Side-chain changes in an antibody Fv against a CENP-V/GFA domain-containing protein

A surface made largely of loops and rich in carboxylates and amides is a hard place to bind. Water already satisfies these groups, so a binder must replace the hydrogen bonds it disrupts while finding what nonpolar surface there is to cover. That is the problem posed by this site on a CENP-V/GFA domain-containing protein from Dikarya. Every structure here is computed, and every gain or loss in binding is a prediction rather than a measurement.

Target, possibly one domain of the full protein: MAAPTSSSSTATCHCKAIKLTFPTPTEKLNECHCNICRRYGALWAYYNPKDVQIEGPKTDTYQYGEKNNDFHRCPKCGCMTHWTDAKDENPTEMGVNCNMLEKEELRRLERTVDENGDAPQFKVNNVPDEHGP

Starting Fv: VH: EVQLLESGGGLVQPGGSLRLSCAASGFTYSVYSMMWVRQAPGKGLEWVSGIINSDGRLVYADSVKGRFTISRDNSKNTLYLQMNSLRAEDTAVYYCAYMVWGDDSGGESTIWGQGTMVTVSS VL: DIQMTQSPSTLSASVGDRVTITCRASQSVFFKLAWYQQKPGKAPKLLIYKAAKLQSGVPSRFSGSGSGTEFTLTISSLQPDDFATYYCQQAFNGYTFGQGTKVEIK

Structure prediction before any mutation:
Amino acid sequence: MAAPTSSSSTATCHCKAIKLTFPTPTEKLNECHCNICRRYGALWAYYNPKDVQIEGPKTDTYQYGEKNNDFHRCPKCGCMTHWTDAKDENPTEMGVNCNMLEKEELRRLERTVDENGDAPQFKVNNVPDEHGP
Amino acid sequence: EVQLLESGGGLVQPGGSLRLSCAASGFTYSVYSMMWVRQAPGKGLEWVSGIINSDGRLVYADSVKGRFTISRDNSKNTLYLQMNSLRAEDTAVYYCAYMVWGDDSGGESTIWGQGTMVTVSS
Amino acid sequence: DIQMTQSPSTLSASVGDRVTITCRASQSVFFKLAWYQQKPGKAPKLLIYKAAKLQSGVPSRFSGSGSGTEFTLTISSLQPDDFATYYCQQAFNGYTFGQGTKVEIK
């Protein structure tokens, strides 16, 4: 298919084996602070999968909790590059980790902090009894 | 089979305190978040407080910060809302709600209790 | 708190009508938006989550769209069971609701 409109961005893992091409973000990036995303250093832009081109070797994936998402990483250097829906046969969204953009492009993008997260980790009876600030 | 049951509502004078309880039973789902939501008579829904299960953070609406405290007792499978310094505008039905993932290929769901009435009046 | 503004506040419609309700967020909530239906004396019922995903058991005449700051709930052909109040709720930072849209019989 034709390239995205007049503005597109390219991101890569550190070793350059995985390359993603997608429309240049026009919204603030989502800096997710949930337990998995903070460990990966995730900074999300969201797209319909049909709008994201992914080149390179087959990624390794990680799932946890209810296994709703595949978190993809480069099999060589380990950079986590994107997530895809693991259960929906016709997904309408995926996430691109924009920390894979070149530094100068990333510097021009604004971000906002995601305080809620969306990765449930336990059944009801495992909720902690007490929480600090 | 999955049930949330609120209790602890009642009539209280301004400046008073109440503790609401929400007992959970029959759950086999993964809990995404737990929250308290209130609805004043004839008015819309207002989120009050929640627990974010991914990291256990406690979150509060601006209108209740410093006065209300959310907590949970795992041994009793019970969510609490401690309400202090109550005001007339806190008068509402208080619902607890659990946002959950289904245990099959189902999506998100929200499970609600039946609500408990809190009236703050002289 | 993120402010959620619904439009219209009240809507009169007939069975068979196409109904559209909009919800605007004071800042981007990305796709993290839910729609609820509530009838008098009952707890709310989830219809749509993640802006556009239909909850299990909800009729296909309900649909959601939007992302960022602007969202729409559409009922393609209104049925008698659909006269109710509808709320949007953001799930990005806290869980604030819109003020509600009451759908009434014309």

Binder residues carry H: for the heavy chain or L: for the light chain, and target residues have no prefix. Numbering runs sequentially along each chain, not by an antibody scheme. Each mutant is built on the template, the best design so far. The first template is the starting Fv, which cannot be placed on the target with confidence.

Mutant 1. H:D55E with H:D103P scores above the starting Fv and becomes the template. A binding pose now emerges. In CDR-H3, H:P103 rests against C32, C34, C37 and F71, a sulfur-rich and aromatic patch that plausibly suits a proline ring better than a carboxylate. In CDR-H2, H:E55 lies against D118 and forms a backbone hydrogen bond with it, although this brings like charges together. The changes arrive as a pair, so neither can take the credit alone.

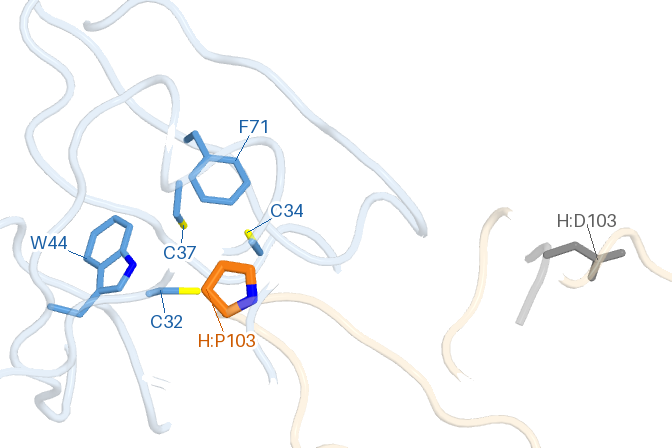
H:D103P near C32, C34, C37, W44 and F71, with the old binder laid onto the new pose, the old side chain in gray, the new one in orange and target residues in blue. These views use one predicted model apiece and draw its polar contacts as dashes; only those that persist from model to model count as bonds in the text.

Mutant 2. H:W101R and L:A91Q are predicted to boost binding, and both are carried forward. H:W101 leans on D118, whereas H:R101 hydrogen-bonds to the backbone of E130. L:Q91 gives up the backbone hydrogen bond that alanine makes to N116 and finds no lasting partner. As the Fv shifts, H:S54 meets H131, and H:E55 reaches G117 and the backbone of N35. The L:K53 salt bridge with D85 and the L:Y95 contact with N116 disappear. A cation probably suits this acidic surface, but the rearrangement is too broad to single it out.

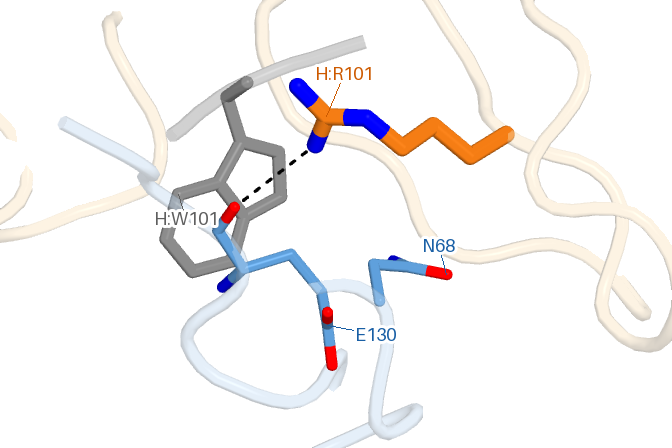
H:W101R with N68 and E130, the old binder superposed on the new pose.

Mutant 3. H:R57K leaves predicted affinity about where it is, so the template stays. Arginine lies against E115 and N116, hydrogen-bonding to N116 and to the E115 backbone. Lysine keeps only the packing against E115. Elsewhere H:R72 gains F122, while H:N74 loses its bond to the N125 backbone and L:K50 its salt bridge with E93. The arginine's hydrogen bonds seem to be worth little on balance, perhaps because water serves those groups equally well.

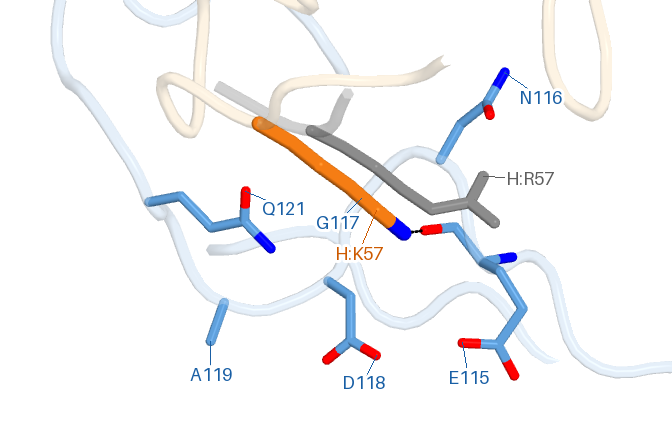
H:R57K beside the target stretch from E115 to A119, and Q121.

Mutant 4. With L:A52V the modelled interaction gets stronger, and this mutant is the new template. Alanine in CDR-L2 only grazes T92, while valine packs against it. The added methyl groups probably fill a gap beside the nonpolar part of the threonine. This lone change owns the gain, though the mechanism may not be purely local: the pose moves, parting H:E55 from G117, H:R72 from V124 and H:N74 from N125.

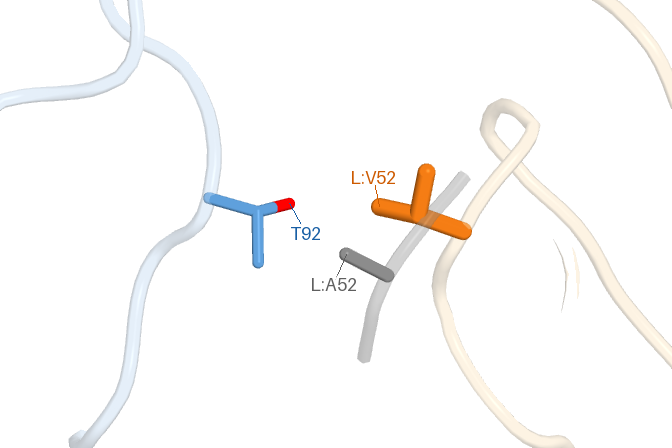
L:A52V next to T92.

Mutant 5. H:Y32I, L:F30L and L:F92R together score far below the template and are discarded. No reliable pose remains. In the template, L:F30 covers K28, N30, Y46 and T112, and L:F92 lies on T112 and D114 with a backbone hydrogen bond to N116. Removing both rings from this largely strand-built surface is the likeliest cause. H:Y32 has no stable target contact, but an indirect cost from replacing it cannot be excluded.

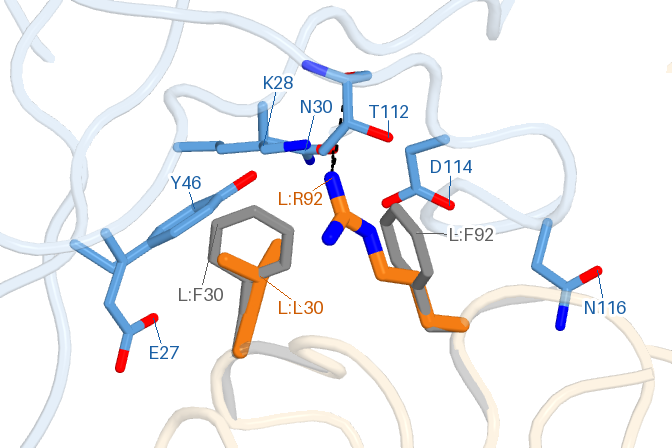
L:F92R and L:F30L with K28, N30, Y46, T112, D114 and N116.

Mutant 6. The set H:R57L, H:D104E and H:S105T is computed to be favorable and enters the template. H:L57 trades the arginine's packing and backbone-directed hydrogen bond at E115 for packing against N116. The CDR-H3 pair stays at the fringe before and after, with H:E104 brushing K87 and H:T105 brushing K87 and D88. Leucine makes the only evident difference in contacts, which suggests that a nonpolar side chain fits beside N116, though it is not tested alone.

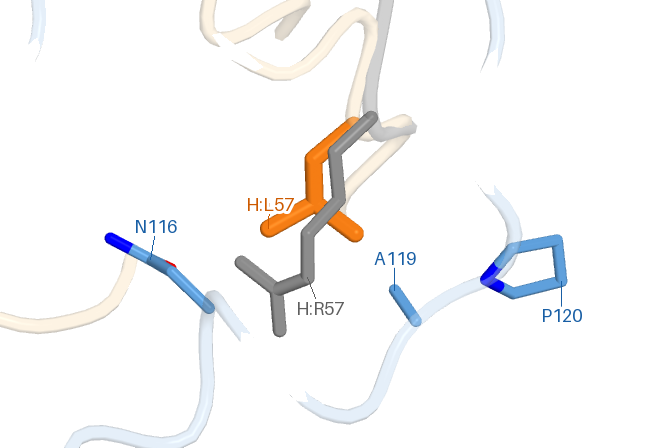
H:R57L with N116, A119 and P120, the old binder overlaid on the new pose.

Mutant 7. For H:S54K, H:E104V and L:F92H, predicted affinity is lower, and the template is kept. H:K54 forms a salt bridge with E66 but loses the serine's fit against D129 and H131, including a hydrogen bond to the H131 backbone. L:H92 retains D114 and makes a backbone hydrogen bond to N116, yet lacks the phenylalanine's contact with N30. H:V104 stays as marginal to K87 as the glutamate. The new polar contacts apparently do not repay the lost packing.

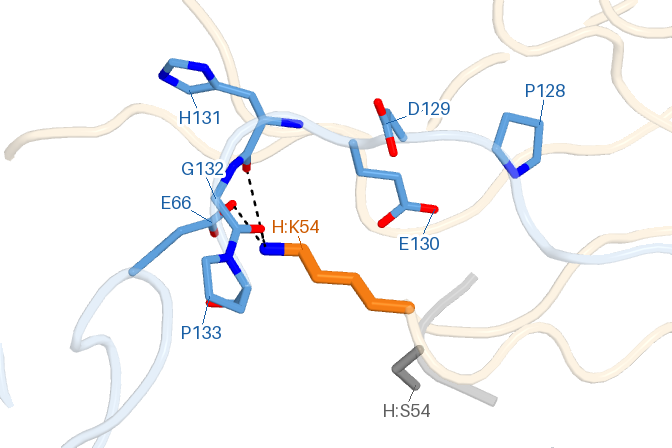
H:S54K with E66 and the target segment from P128 to P133.

Mutant 8. H:Y29H, H:G56E and H:L58V score about level with the template and are not adopted. In a shifted pose, H:H29 lacks the tyrosine's faint contacts with E66, V127 and P128, and H:E56 skims F122 much as glycine does. H:L58 packs against F122, whereas the shorter valine just reaches Q121. These contacts with the target's C-terminal region may matter little, or the effects may cancel.

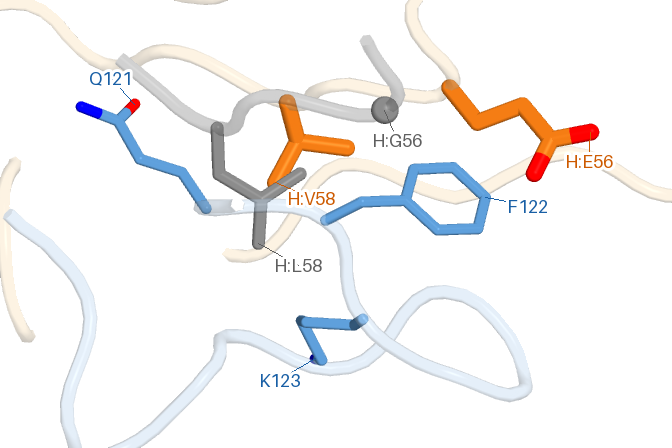
H:L58V and H:G56E near Q121, F122 and K123.

Mutant 9. H:E55D, H:L57P and L:F30W are predicted to diminish binding, so none is retained. H:E55 lies against C34 and N35 and hydrogen-bonds to the N35 backbone, despite the nearby negative charge of D129. Aspartate, one methylene shorter, holds none of this. H:P57 leaves N116 and scarcely meets E115. L:W30 keeps Y46 and exchanges N30 for E27, A45 and a hydrogen bond to the K28 backbone. L:S28 also gains E27, and H:R72 gains F122. The CDR-H2 losses probably outweigh these additions, and the tryptophan's own effect stays unknown.

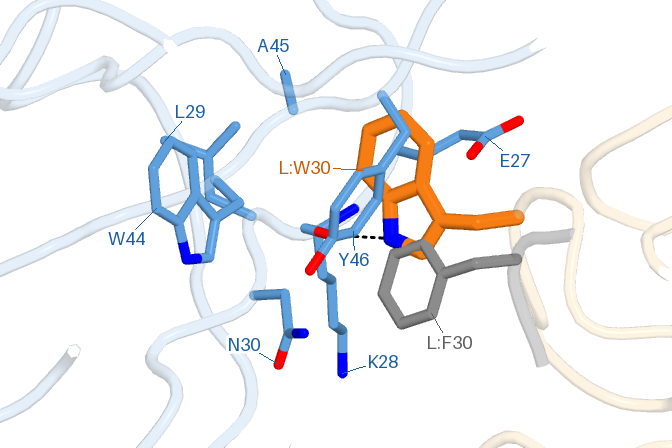
L:F30W with the target segments E27 to N30 and W44 to Y46.

Mutant 10. With H:S30N, H:L57P and H:R101K the modelled interaction gets much weaker, and the template stands. H:N30 settles against V127 and E130 in place of the serine's slight contact with E66. H:P57 sits on D118 instead of N116, and H:F27 gains a backbone hydrogen bond to N125. H:K101, like the arginine in this template, only grazes N68 and E130. The contacts do not explain so large a drop. Proline may distort CDR-H2, since it restricts the backbone and also appears in mutant 9.

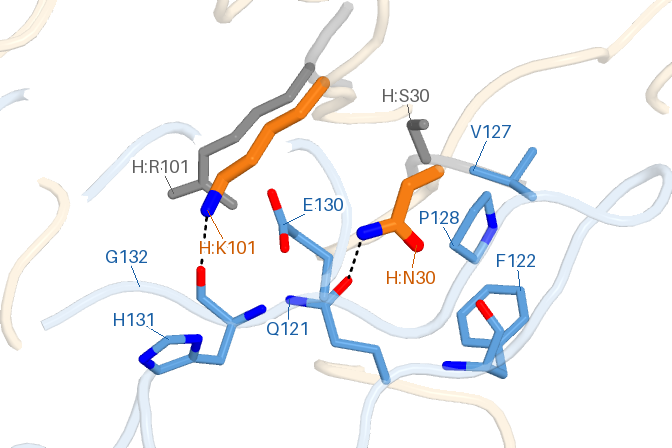
H:S30N and H:R101K with V127, P128, E130 and H131, the old binder laid onto the new pose.

Mutant 11. H:M99K, L:K32M and L:Q55H give higher predicted affinity and form the next template. L:K32 hydrogen-bonds to the backbone of the terminal P133, whereas L:M32 packs against Y46, a natural pairing of thioether and aromatic ring. The other two positions have no persistent target contact before or after. The pose shifts, and H:R101 now forms a salt bridge with D85, hydrogen-bonds to N68 and lies along K87, while H:P103 loses a backbone hydrogen bond to K87. The gain could come from the methionine, the reseated arginine or both.

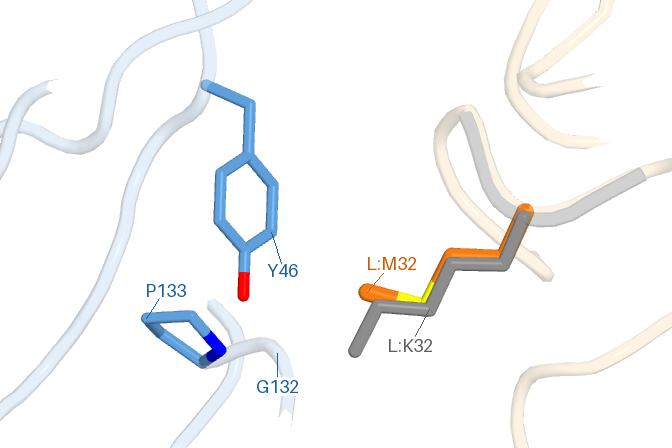
L:K32M with Y46, G132 and P133.

Mutant 12. H:E108P is computed to be unfavorable and is dropped. Neither residue engages the target steadily, but the hydrogen bond from H:R101 to N68 is lost. Proline removes a backbone NH and narrows the conformations open to CDR-H3, which may disturb the arginine from a distance.

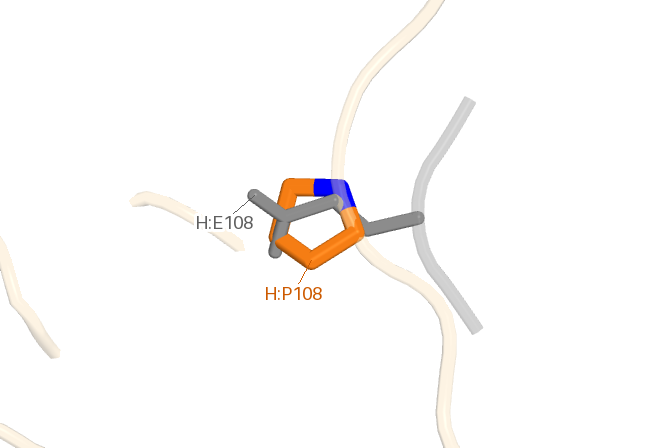
H:E108P, with no target residue near enough to draw.

Mutant 13. H:Y29F, H:L57K and H:G102D score below the template, which is unchanged. The pose moves, and H:K57 replaces the leucine's packing at N116 with a hydrogen bond to the E115 backbone and a contact with Q121. This resembles the earlier arginine and fits a preference for leucine over either cation. The other two positions make no stable target contact in either form, though replacing a glycine with aspartate could strain CDR-H3 or add unwelcome negative charge.

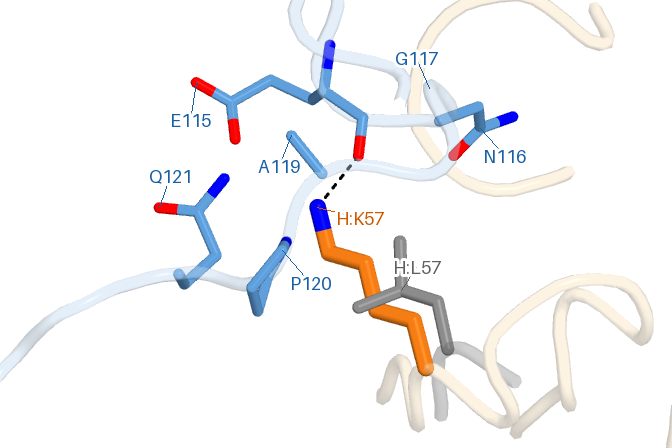
H:L57K with E115, N116, G117 and Q121.

Mutant 14. Predicted affinity falls with H:Y29F and H:S33A, and both are left behind. Each change removes a hydroxyl from a CDR-H1 residue that has no lasting contact with the target. Even so, the pose shifts, H:E55 loses a hydrogen bond to N35, and H:L57 comes off N116. One or both hydroxyls may help to position the neighboring CDR-H2.

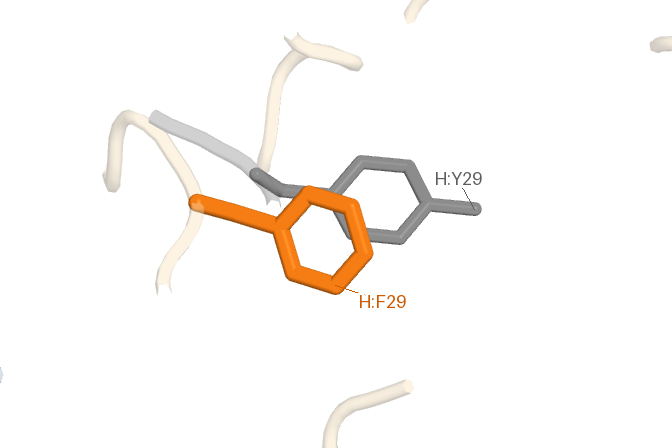
H:Y29F, with no target residue within drawing range.

Mutant 15. H:T110V makes no appreciable difference to predicted binding, and threonine stays in the template. Valine has nearly the same shape, with a methyl in place of the hydroxyl. Neither residue holds a target contact, which is consistent with the neutral result.

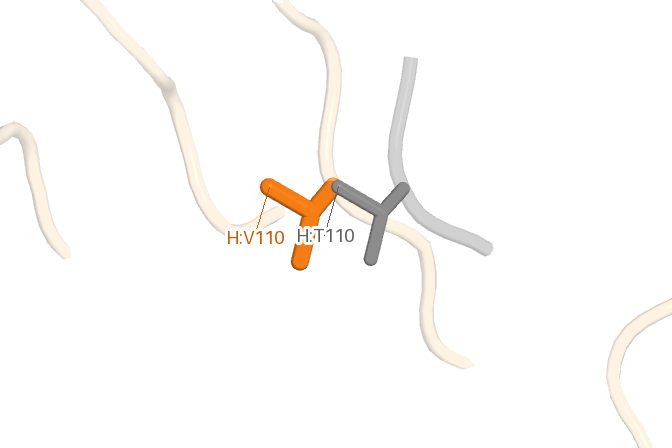
H:T110V, with no target residue close enough to appear.

The best design overall is mutant 11, which scores far above the starting Fv and has a confidently predicted interface. It carries H:D55E, H:R57L, H:M99K, H:W101R, H:D103P, H:D104E, H:S105T, L:K32M, L:A52V, L:Q55H and L:A91Q.

Final Fv: VH: EVQLLESGGGLVQPGGSLRLSCAASGFTYSVYSMMWVRQAPGKGLEWVSGIINSEGLLVYADSVKGRFTISRDNSKNTLYLQMNSLRAEDTAVYYCAYKVRGPETGGESTIWGQGTMVTVSS VL: DIQMTQSPSTLSASVGDRVTITCRASQSVFFMLAWYQQKPGKAPKLLIYKAVKLHSGVPSRFSGSGSGTEFTLTISSLQPDDFATYYCQQQFNGYTFGQGTKVEIK

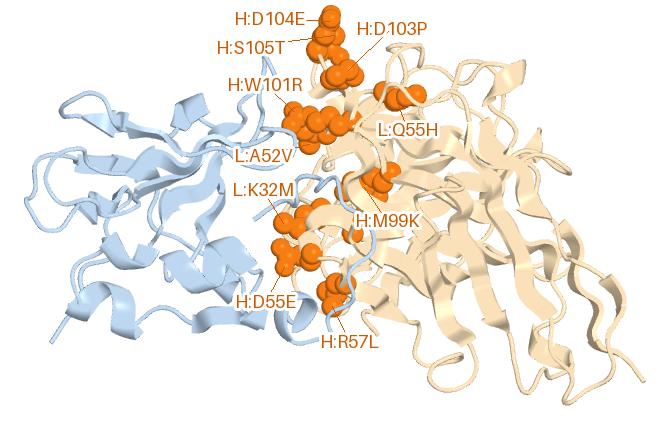
The whole final complex, with the target in pale blue, the binder in pale orange and the side chains that differ from the start as orange spheres.

On the light chain, the predictions favor nonpolar cover for the target's strands. L:F30 spans L29, N30, Y46 and T112, L:F92 covers N30, T112 and D114, and L:F31 and L:M32 close around Y46. A small branched side chain suits T92, and L:V52 is the only gain traced to a single change. The acidic residues are met by cations, with L:K50 at D85 and E93, L:K53 at D88 and, from the heavy chain, H:R101 at D85 with a hydrogen bond to N68.

In CDR-H2 the predictions favor the reach of H:E55 toward C34 and N35, and the aliphatic H:L57 beside H:I52 on N116, although the evidence comes from grouped changes. The small H:S30 of CDR-H1 rests on E66. H:P103 accompanies the first confident pose but is not among the main final contacts.

The predictions argue against replacing L:F30 and L:F92 together, shortening H:E55, and putting proline in place of H:L57 or H:E108. They also counsel care with the hydroxyls of H:Y29 and H:S33, which may support the interface without touching the target. Even on this polar surface, mutants that give up close packing for a new hydrogen bond or salt bridge often score lower.